Shaping a minibinder against LuxO

The surface this binder covers is a patchwork of helix, strand and loop, where nonpolar side chains lie among charged ones. It belongs to the sigma-54 factor interaction domain of LuxO, a quorum-sensing regulator from Vibrio cholerae serotype O1.

Target sequence: IIGNSGPMLAMKADIDVVAPSQFNILIHGETGVGKELVARTIHQRSNRKRQPLVYVNCAAIPENLLESELFGHVKGAFTGADRARMGKFALADGGTLFLDEIGELPLSAQSKILRALQNHEIQPVGQDRVQTVDVRILAATNRDLKKEVEAGRFRADLYHRLSVYPIYVPPLRERKGDLSLLAGYFVEQARRKLGITQLKLHGDVLSQLIQYPWPGNVRELEHVINRAAL

Starting binder, 67 residues long: MKKTITLKVKEEKEINGKTVLILEDADERGHPFMVDDNKFKIYDRLDSAWYELERNSDGTFLARRID

This is the structural model for those sequences.
Amino acid sequence: IIGNSGPMLAMKADIDVVAPSQFNILIHGETGVGKELVARTIHQRSNRKRQPLVYVNCAAIPENLLESELFGHVKGAFTGADRARMGKFALADGGTLFLDEIGELPLSAQSKILRALQNHEIQPVGQDRVQTVDVRILAATNRDLKKEVEAGRFRADLYHRLSVYPIYVPPLRERKGDLSLLAGYFVEQARRKLGITQLKLHGDVLSQLIQYPWPGNVRELEHVINRAAL
Amino acid sequence: MKKTITLKVKEEKEINGKTVLILEDADERGHPFMVDDNKFKIYDRLDSAWYELERNSDGTFLARRID
């Protein structure tokens, strides 16, 4: 993880504390701050580092398929269920499940996740029998889940089970001095990918980049640098 | 001049032999870290500043700015 700003050093210390624990973890941060990298780092520094790390983006899956993706289904569980499928929870058994954009989950999926956390059990769609699973959950969101709980869109009991030790990933604008480190990194990556002998940022360009608020954070910086390299 | 704030601790836990203080407003501030025997530091996100924590005799914590 690149960065030595005050808030980044604090976040790295949080990772060192929580990674070897068994806590389920809620990672907060704006879009593009690198929440997936934080989750991978937690897994790699955990006792489960040699076990599966399964990724799910809750916003990328249509709501009507989300339960099937997470928990699996039996043949005939719904229209179009031509074959049984193993869910993401079962795939992550013994390892780690990263639920990106967890604030996008419908309440029905939230209820089933809560049962998995409480009882270590999941139930494939269309099946009455439960399966036992041992899954560490890492969840990420750019939403204020406290407000979502107040609005009735997120279960309070699930929130409290995930937010035992919350981790905040600072936005790029709060990471004083880290932008030039990241920019240099992305310039070198772009240089290598394009096969160019030398590629550097002009000092005037760097000064302008530092002043920009970066609403897309690190991901936006990467895209800007890659486009400029062409 | 050293700014001070009072931090409300929701919970004190031991993780991997280290004492961890979980603040009631951790979502807004962050987590104190043990740096020495019963000495804690925090980068407070509300103030964007480093604080050192002292445990008072009554069990509460006082944070003093150190940067």
């Amino acid at each position: 993880i690149i960065g030595n700003s005050g808030p980044m050093l604090a976040m790295k210390a949080d990772i060192d504390v929580v990674a070897p624990s068994q806590f389920n973890i809620l990672i907060h941060g704006e879009t593009g701050v690198g929440k997936e990298l934080v989750a991978r780092t937690i897994h790699q520094r955990s006792n489960r580092k040699r076990q599966p790390l399964v990724y799910v983006n809750c916003a990328a899956i249509p709501e009507n398929l989300l339960e099937s993706e997470l928990f699996g289904h039996v043949k005939g569980a719904f229209t179009g269920a031509d074959r049984a499928r193993m869910g993401k929870f079962a795939l992550a058994d013994g390892g780690t499940l990263f639920l990106d954009e967890i604030g996008e989950l419908p309440l029905s999926a939230q209820s089933k996740i809560l049962r998995a956390l409480q009882n270590h059990e999941i139930q494939p769609v269309g099946q009455d029998r439960v399966q036992t699973v041992d899954v560490r959950i890492l969840a990420a969101t750019n939403r204020d889940l406290k407000k979502e709980v107040e609005a009735g869109r997120f279960r309070a009991d699930l929130y409290h089970r995930l937010s035992v030790y919350p981790i905040y990933v600072p936005p790029l604008r709060e990471r004083k001095g880290d932008l030039s480190l990241l920019a240099g990194y992305f310039v070198e990556q772009a240089r290598r990918k394009l096969g160019i002998t030398q590629l550097k940022l002009h000092g005037d360009v760097l000064s302008q980049l530092i002043q920009y608020p970066w609403p897309g954070n690190v991901r936006e910086l990467e895209h800007v640098i890659n486009r400029a390299a062409l | 001049m050293k700014k001070t704030i009072t931090l409300k601790v929701k919970e004190e836990k031991e993780i991997n032999g280290k004492t961890v203080l979980i603040l009631e407003d951790a979502d807004e501030r962050g987590h104190p870290f043990m740096v020495d025997d019963n000495k804690f530091k925090i980068y407070d996100r509300l103030d964007s500043a480093w604080y050192e924590l002292e445990r008072n005799s009554d069990g509460t914590f006082l944070a003093r700015r150190i940067d």

All structures and binding effects here are computed, and none is measured. Each mutant is built from and compared with the best design so far, called the parent.

What do I15W, V20M, D27L and R45Y do together? They are predicted to be damaging. In the parent, strand residues I15 and V20 rest on target V17, while loop residues D27 and R45 meet target K146 and Y168, respectively. Larger side chains may crowd the strand contacts, and leucine cannot keep the D27 salt bridge, but the mutant cannot be placed reliably enough to check.

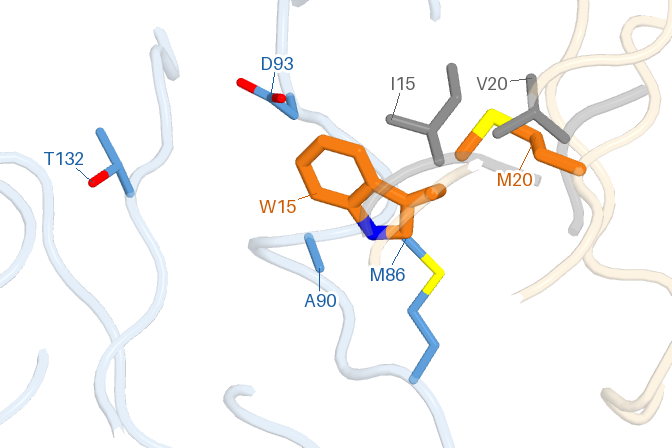
I15W and V20M, with the old binder overlaid on the new pose, showing old side chains in gray, new ones in orange and target M86, A90, D93 and T132 in blue. Each close-up shows one of several predicted models, with close polar atoms joined by dashes; the text counts only contacts that most of the models share.

How about D27Y, H31N, R45F and W50Q? The modelled interaction gets weaker. The parent's loop residue H31 hydrogen bonds to the backbone of target P166, and its strand residue W50 lies against target G6 and A10. Such small helix residues leave room for a broad ring, which glutamine may replace poorly, though the mutant's pose is uncertain.

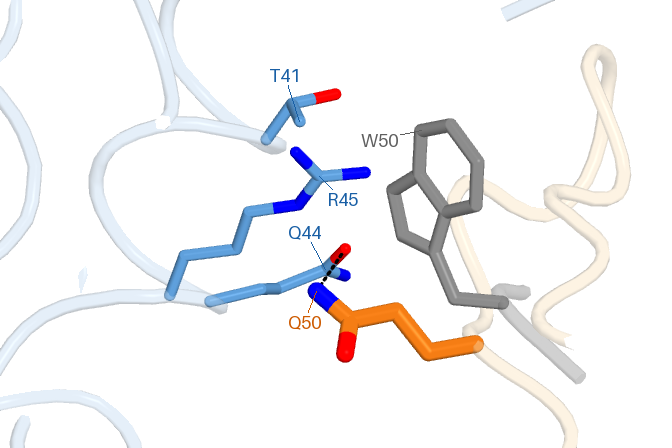
W50Q, with the old binder overlaid on the new pose, and target T41, Q44 and R45.

What follows from D27F, F33I, V35P and I42F? This set is predicted to be advantageous and becomes the parent. Binder position 27 trades its salt bridge to target K146 and hydrogen bond to Y159 for packing against L26, H28 and P166. In the binder's loop, I33 keeps the contact with target A13 and adds V17. Neither 35 nor 42 touches the target steadily, so added nonpolar packing is a plausible explanation, although no substitution is isolated.

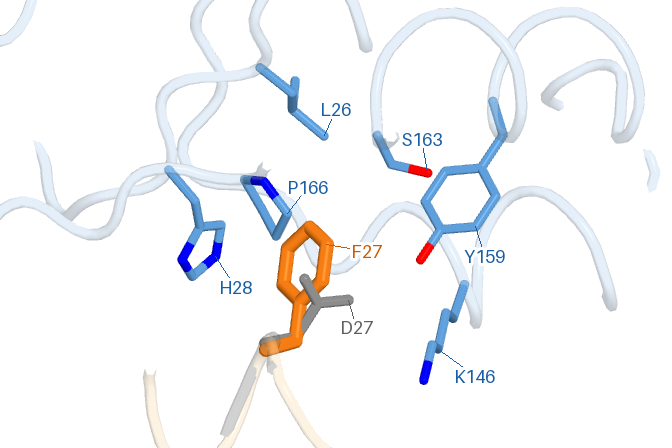
D27F with target L26, H28, K146, Y159 and P166.

What happens with F27W and H31V? The modelled interaction gets slightly stronger, and both are carried forward. The larger ring keeps phenylalanine's partners and also reaches target I167. Valine sits against target Y165 and P166 as histidine does, while binder Y43 loses touch with target A10.

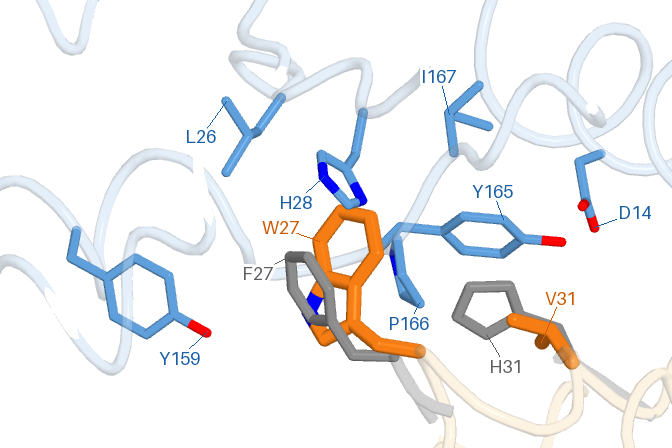
F27W and H31V with target L26, H28, Y165, P166 and I167.

How does the binder respond to W27F, V31F, I33K and Y43M? The predicted damage is large, and no dependable pose emerges. Lysine puts a charge where isoleucine meets nonpolar target A13 and V17, and methionine removes a strand's ring from target G6 and P7. Either could contribute.

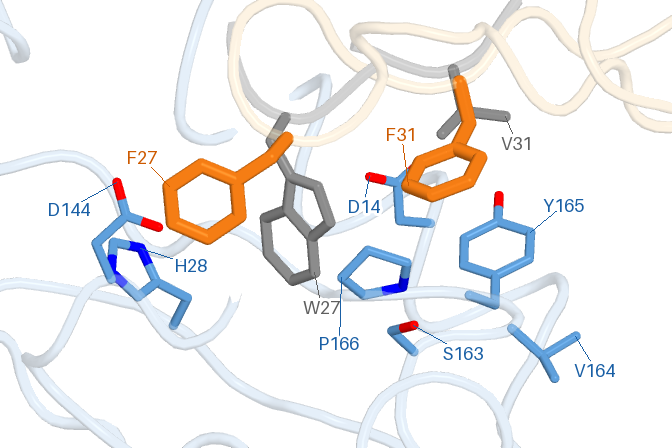
W27F and V31F with target D14, H28, Y165 and P166.

What about K13L with W27F? The modelled interaction weakens. Binder strand position 13 only grazes target F23 and V164 with either side chain. Phenylalanine touches target S163 and P166 but lacks tryptophan's contacts with L26, H28 and I167, making the smaller ring the likelier cause.

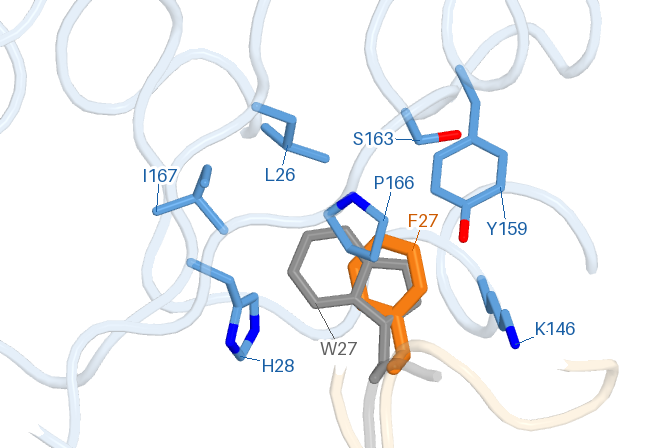
W27F with target L26, H28, S163, P166 and I167.

Where do W27D, V31N, I33Q and Y51R lead? They are predicted to be damaging. Aspartate regains its bonds to target K146 and Y159, asparagine hydrogen bonds to the target's P166 backbone, and glutamine bonds to target D14 and Y165. Binder position 51 has no lasting contact. Polar groups must shed water to pair up, so these bonds may not repay the loss of tryptophan's packing.

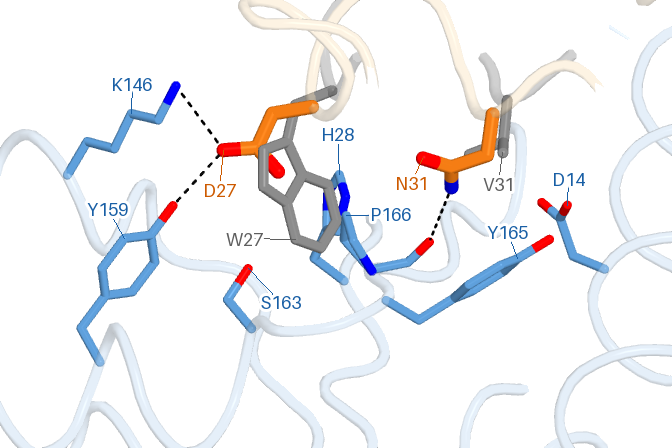
W27D and V31N with target K146, Y159, Y165 and P166.

What is the effect of W27F, I33H, M34Y and F40Y? The modelled interaction gets much weaker, and the binder's placement becomes uncertain. Its positions 34 and 40 make no steady target contact in the parent. A smaller ring at 27 and a more polar residue facing target A13 and V17 are possible causes, as is a disturbed binder fold.

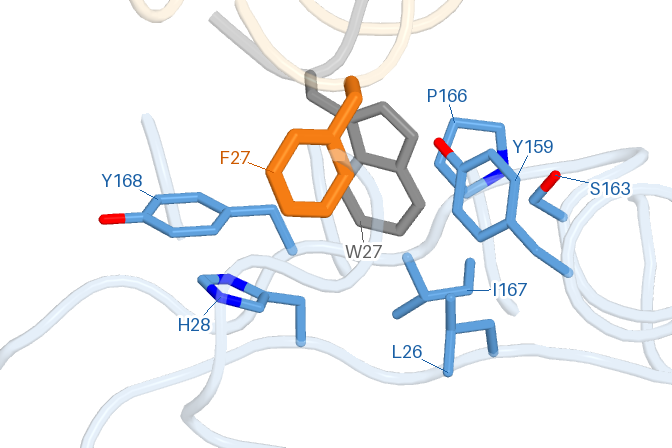
W27F with target L26, H28, Y159, P166 and I167.

How do V31H and D47N fare? They are predicted to be tolerated, with essentially no change, so the parent stays. Histidine keeps valine's partners and adds a hydrogen bond to the backbone of target P166, while binder loop position 47 stays out of steady contact. Binder I22 and W27 also gain packing, so the contacts do not explain the flat result.

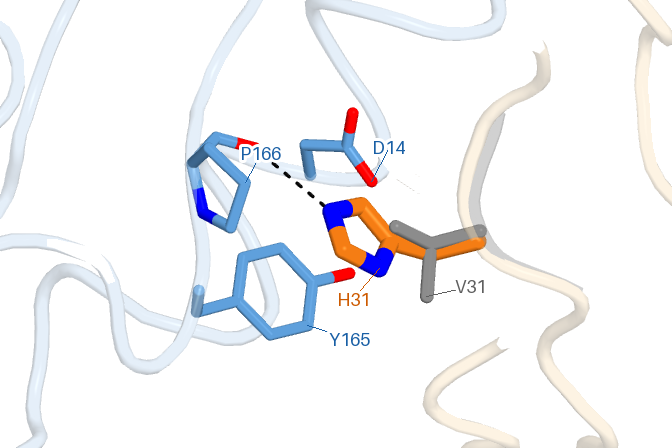
V31H with target D14, Y165 and P166.

What comes of K2E, W27D, V31L and S48R? A far weaker modelled interaction results, without a trustworthy pose. The parent's K2 and S48 have no steady target partners, which points tentatively to the loop substitutions at 27 and 31, where both original side chains lean on target P166.

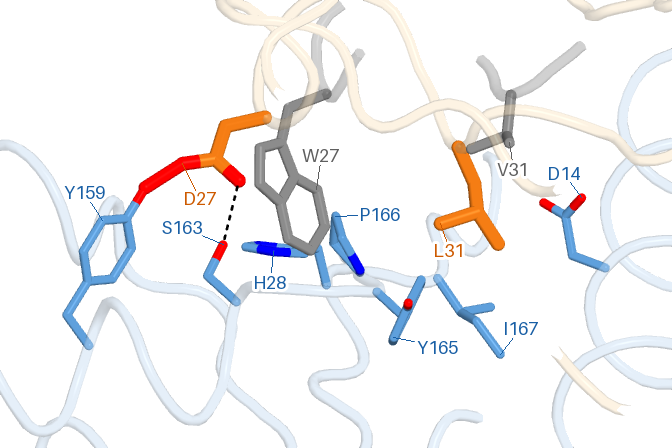
W27D and V31L with target H28, Y159, Y165 and P166.

And E11N, W27I, V31H and I33E? This combination is predicted to be severely damaging. It removes the large ring from target L26 and H28 and puts a charge at the position facing target A13 and V17. Both seem costly, but the new contacts cannot be assigned.

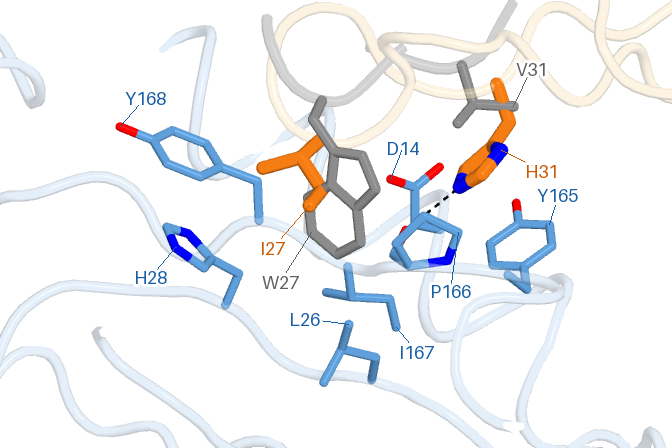
W27I and V31H with target D14, L26, H28, Y165 and P166.

What do N16I, W27V, V31F and R45L bring? The modelled interaction is much weaker. All four binder loop positions touch the target in the parent, including N16 at target P20 and R45 at target Y168. Valine probably cannot span tryptophan's patch, though an unsettled pose leaves the cause open.

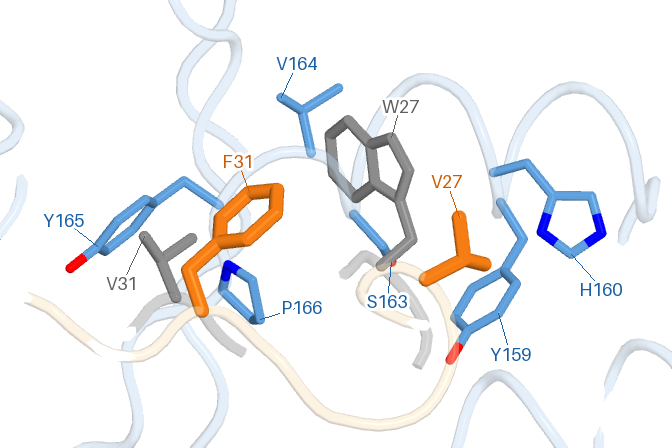
W27V and V31F, with the old binder overlaid on the new pose, and target Y159, S163, Y165 and P166.

What if the substitutions are just W27D and V31L? Heavy damage is predicted, again with no reliable placement. The pair is therefore enough without K2E and S48R. Lost tryptophan packing is a likely factor, but leucine may also fit poorly against target Y165 and P166.

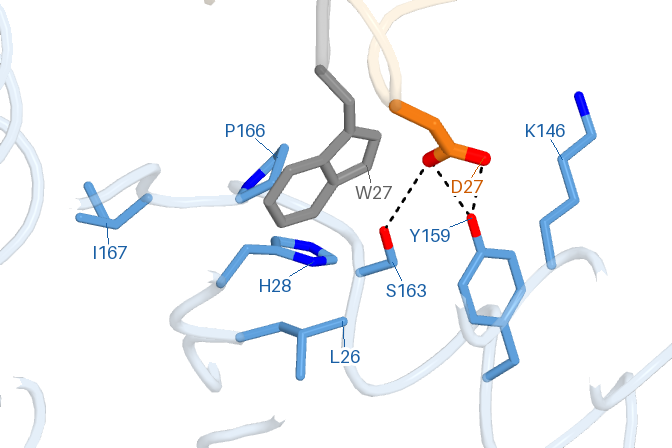
W27D with target L26, H28, K146, Y159 and P166.

How does E11N work out with V31H? The modelled interaction gets much stronger, and this mutant becomes the parent. Histidine retains the packing against target Y165 and P166 and hydrogen bonds to D14. Binder I22 gains target Y165, and W27 gains target L145 and Y159. Binder strand position 11 has no steady contact before or after. Since V31H changes little alongside D47N, histidine cannot take sole credit, and E11N may act indirectly.

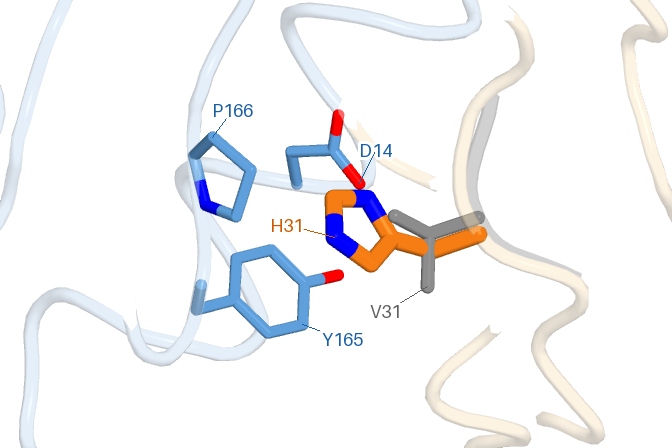
V31H with target D14, Y165 and P166.

What do E28Y and H31V change? They are predicted to be very damaging, and neither is kept. Binder loop position 28 exchanges its salt bridge with target K146 for packing on D144 and K146 and a hydrogen bond to D144. Valine loses target D14 and P166, and binder I22 and W50 lose contacts too. The two original polar links may help hold the wider interface in place.

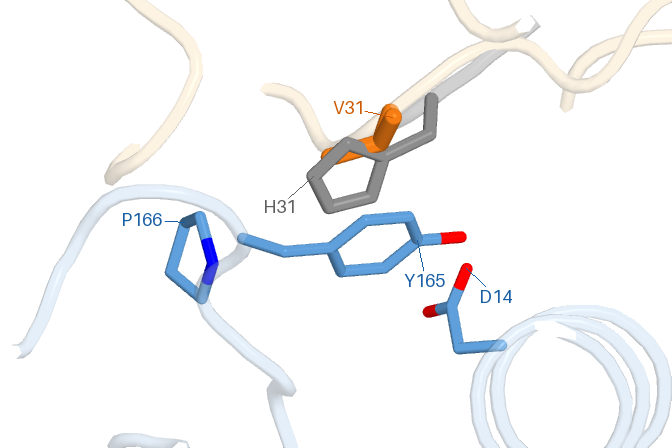
H31V with target D14, Y165 and P166.

The best design overall is thus the mutant made with E11N and V31H, whose modelled interaction is much stronger than the starting binder's. Relative to the start it carries E11N, D27W, F33I, V35P and I42F, and its interface is predicted with moderate confidence.

Final sequence: MKKTITLKVKNEKEINGKTVLILEDAWERGHPIMPDDNKFKFYDRLDSAWYELERNSDGTFLARRID

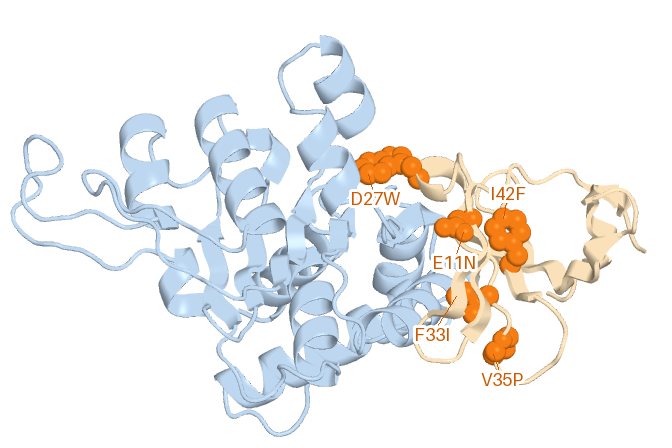
The final complex, with the target in pale blue, the binder in pale orange and side chains that differ from the start as orange spheres.

The predictions favor a binder loop with a large aromatic residue at 27, where tryptophan covers target L26, H28, L145, K146 and Y159, and a nonpolar one at 33, against target A13 and V17. In the final design they also favor keeping H31, bonded to target D14, together with the acidic E28, paired with target K146. Around this loop, the binder's nonpolar I15, V20 and I22 cover target V17, F23 and Y165, and its Y43 and W50 rings lie along the helix at target G6 and A10. The changes to avoid appear to be shrinking W27, making 33 polar or charged, and putting leucine or phenylalanine at 31, though each is seen only alongside other substitutions.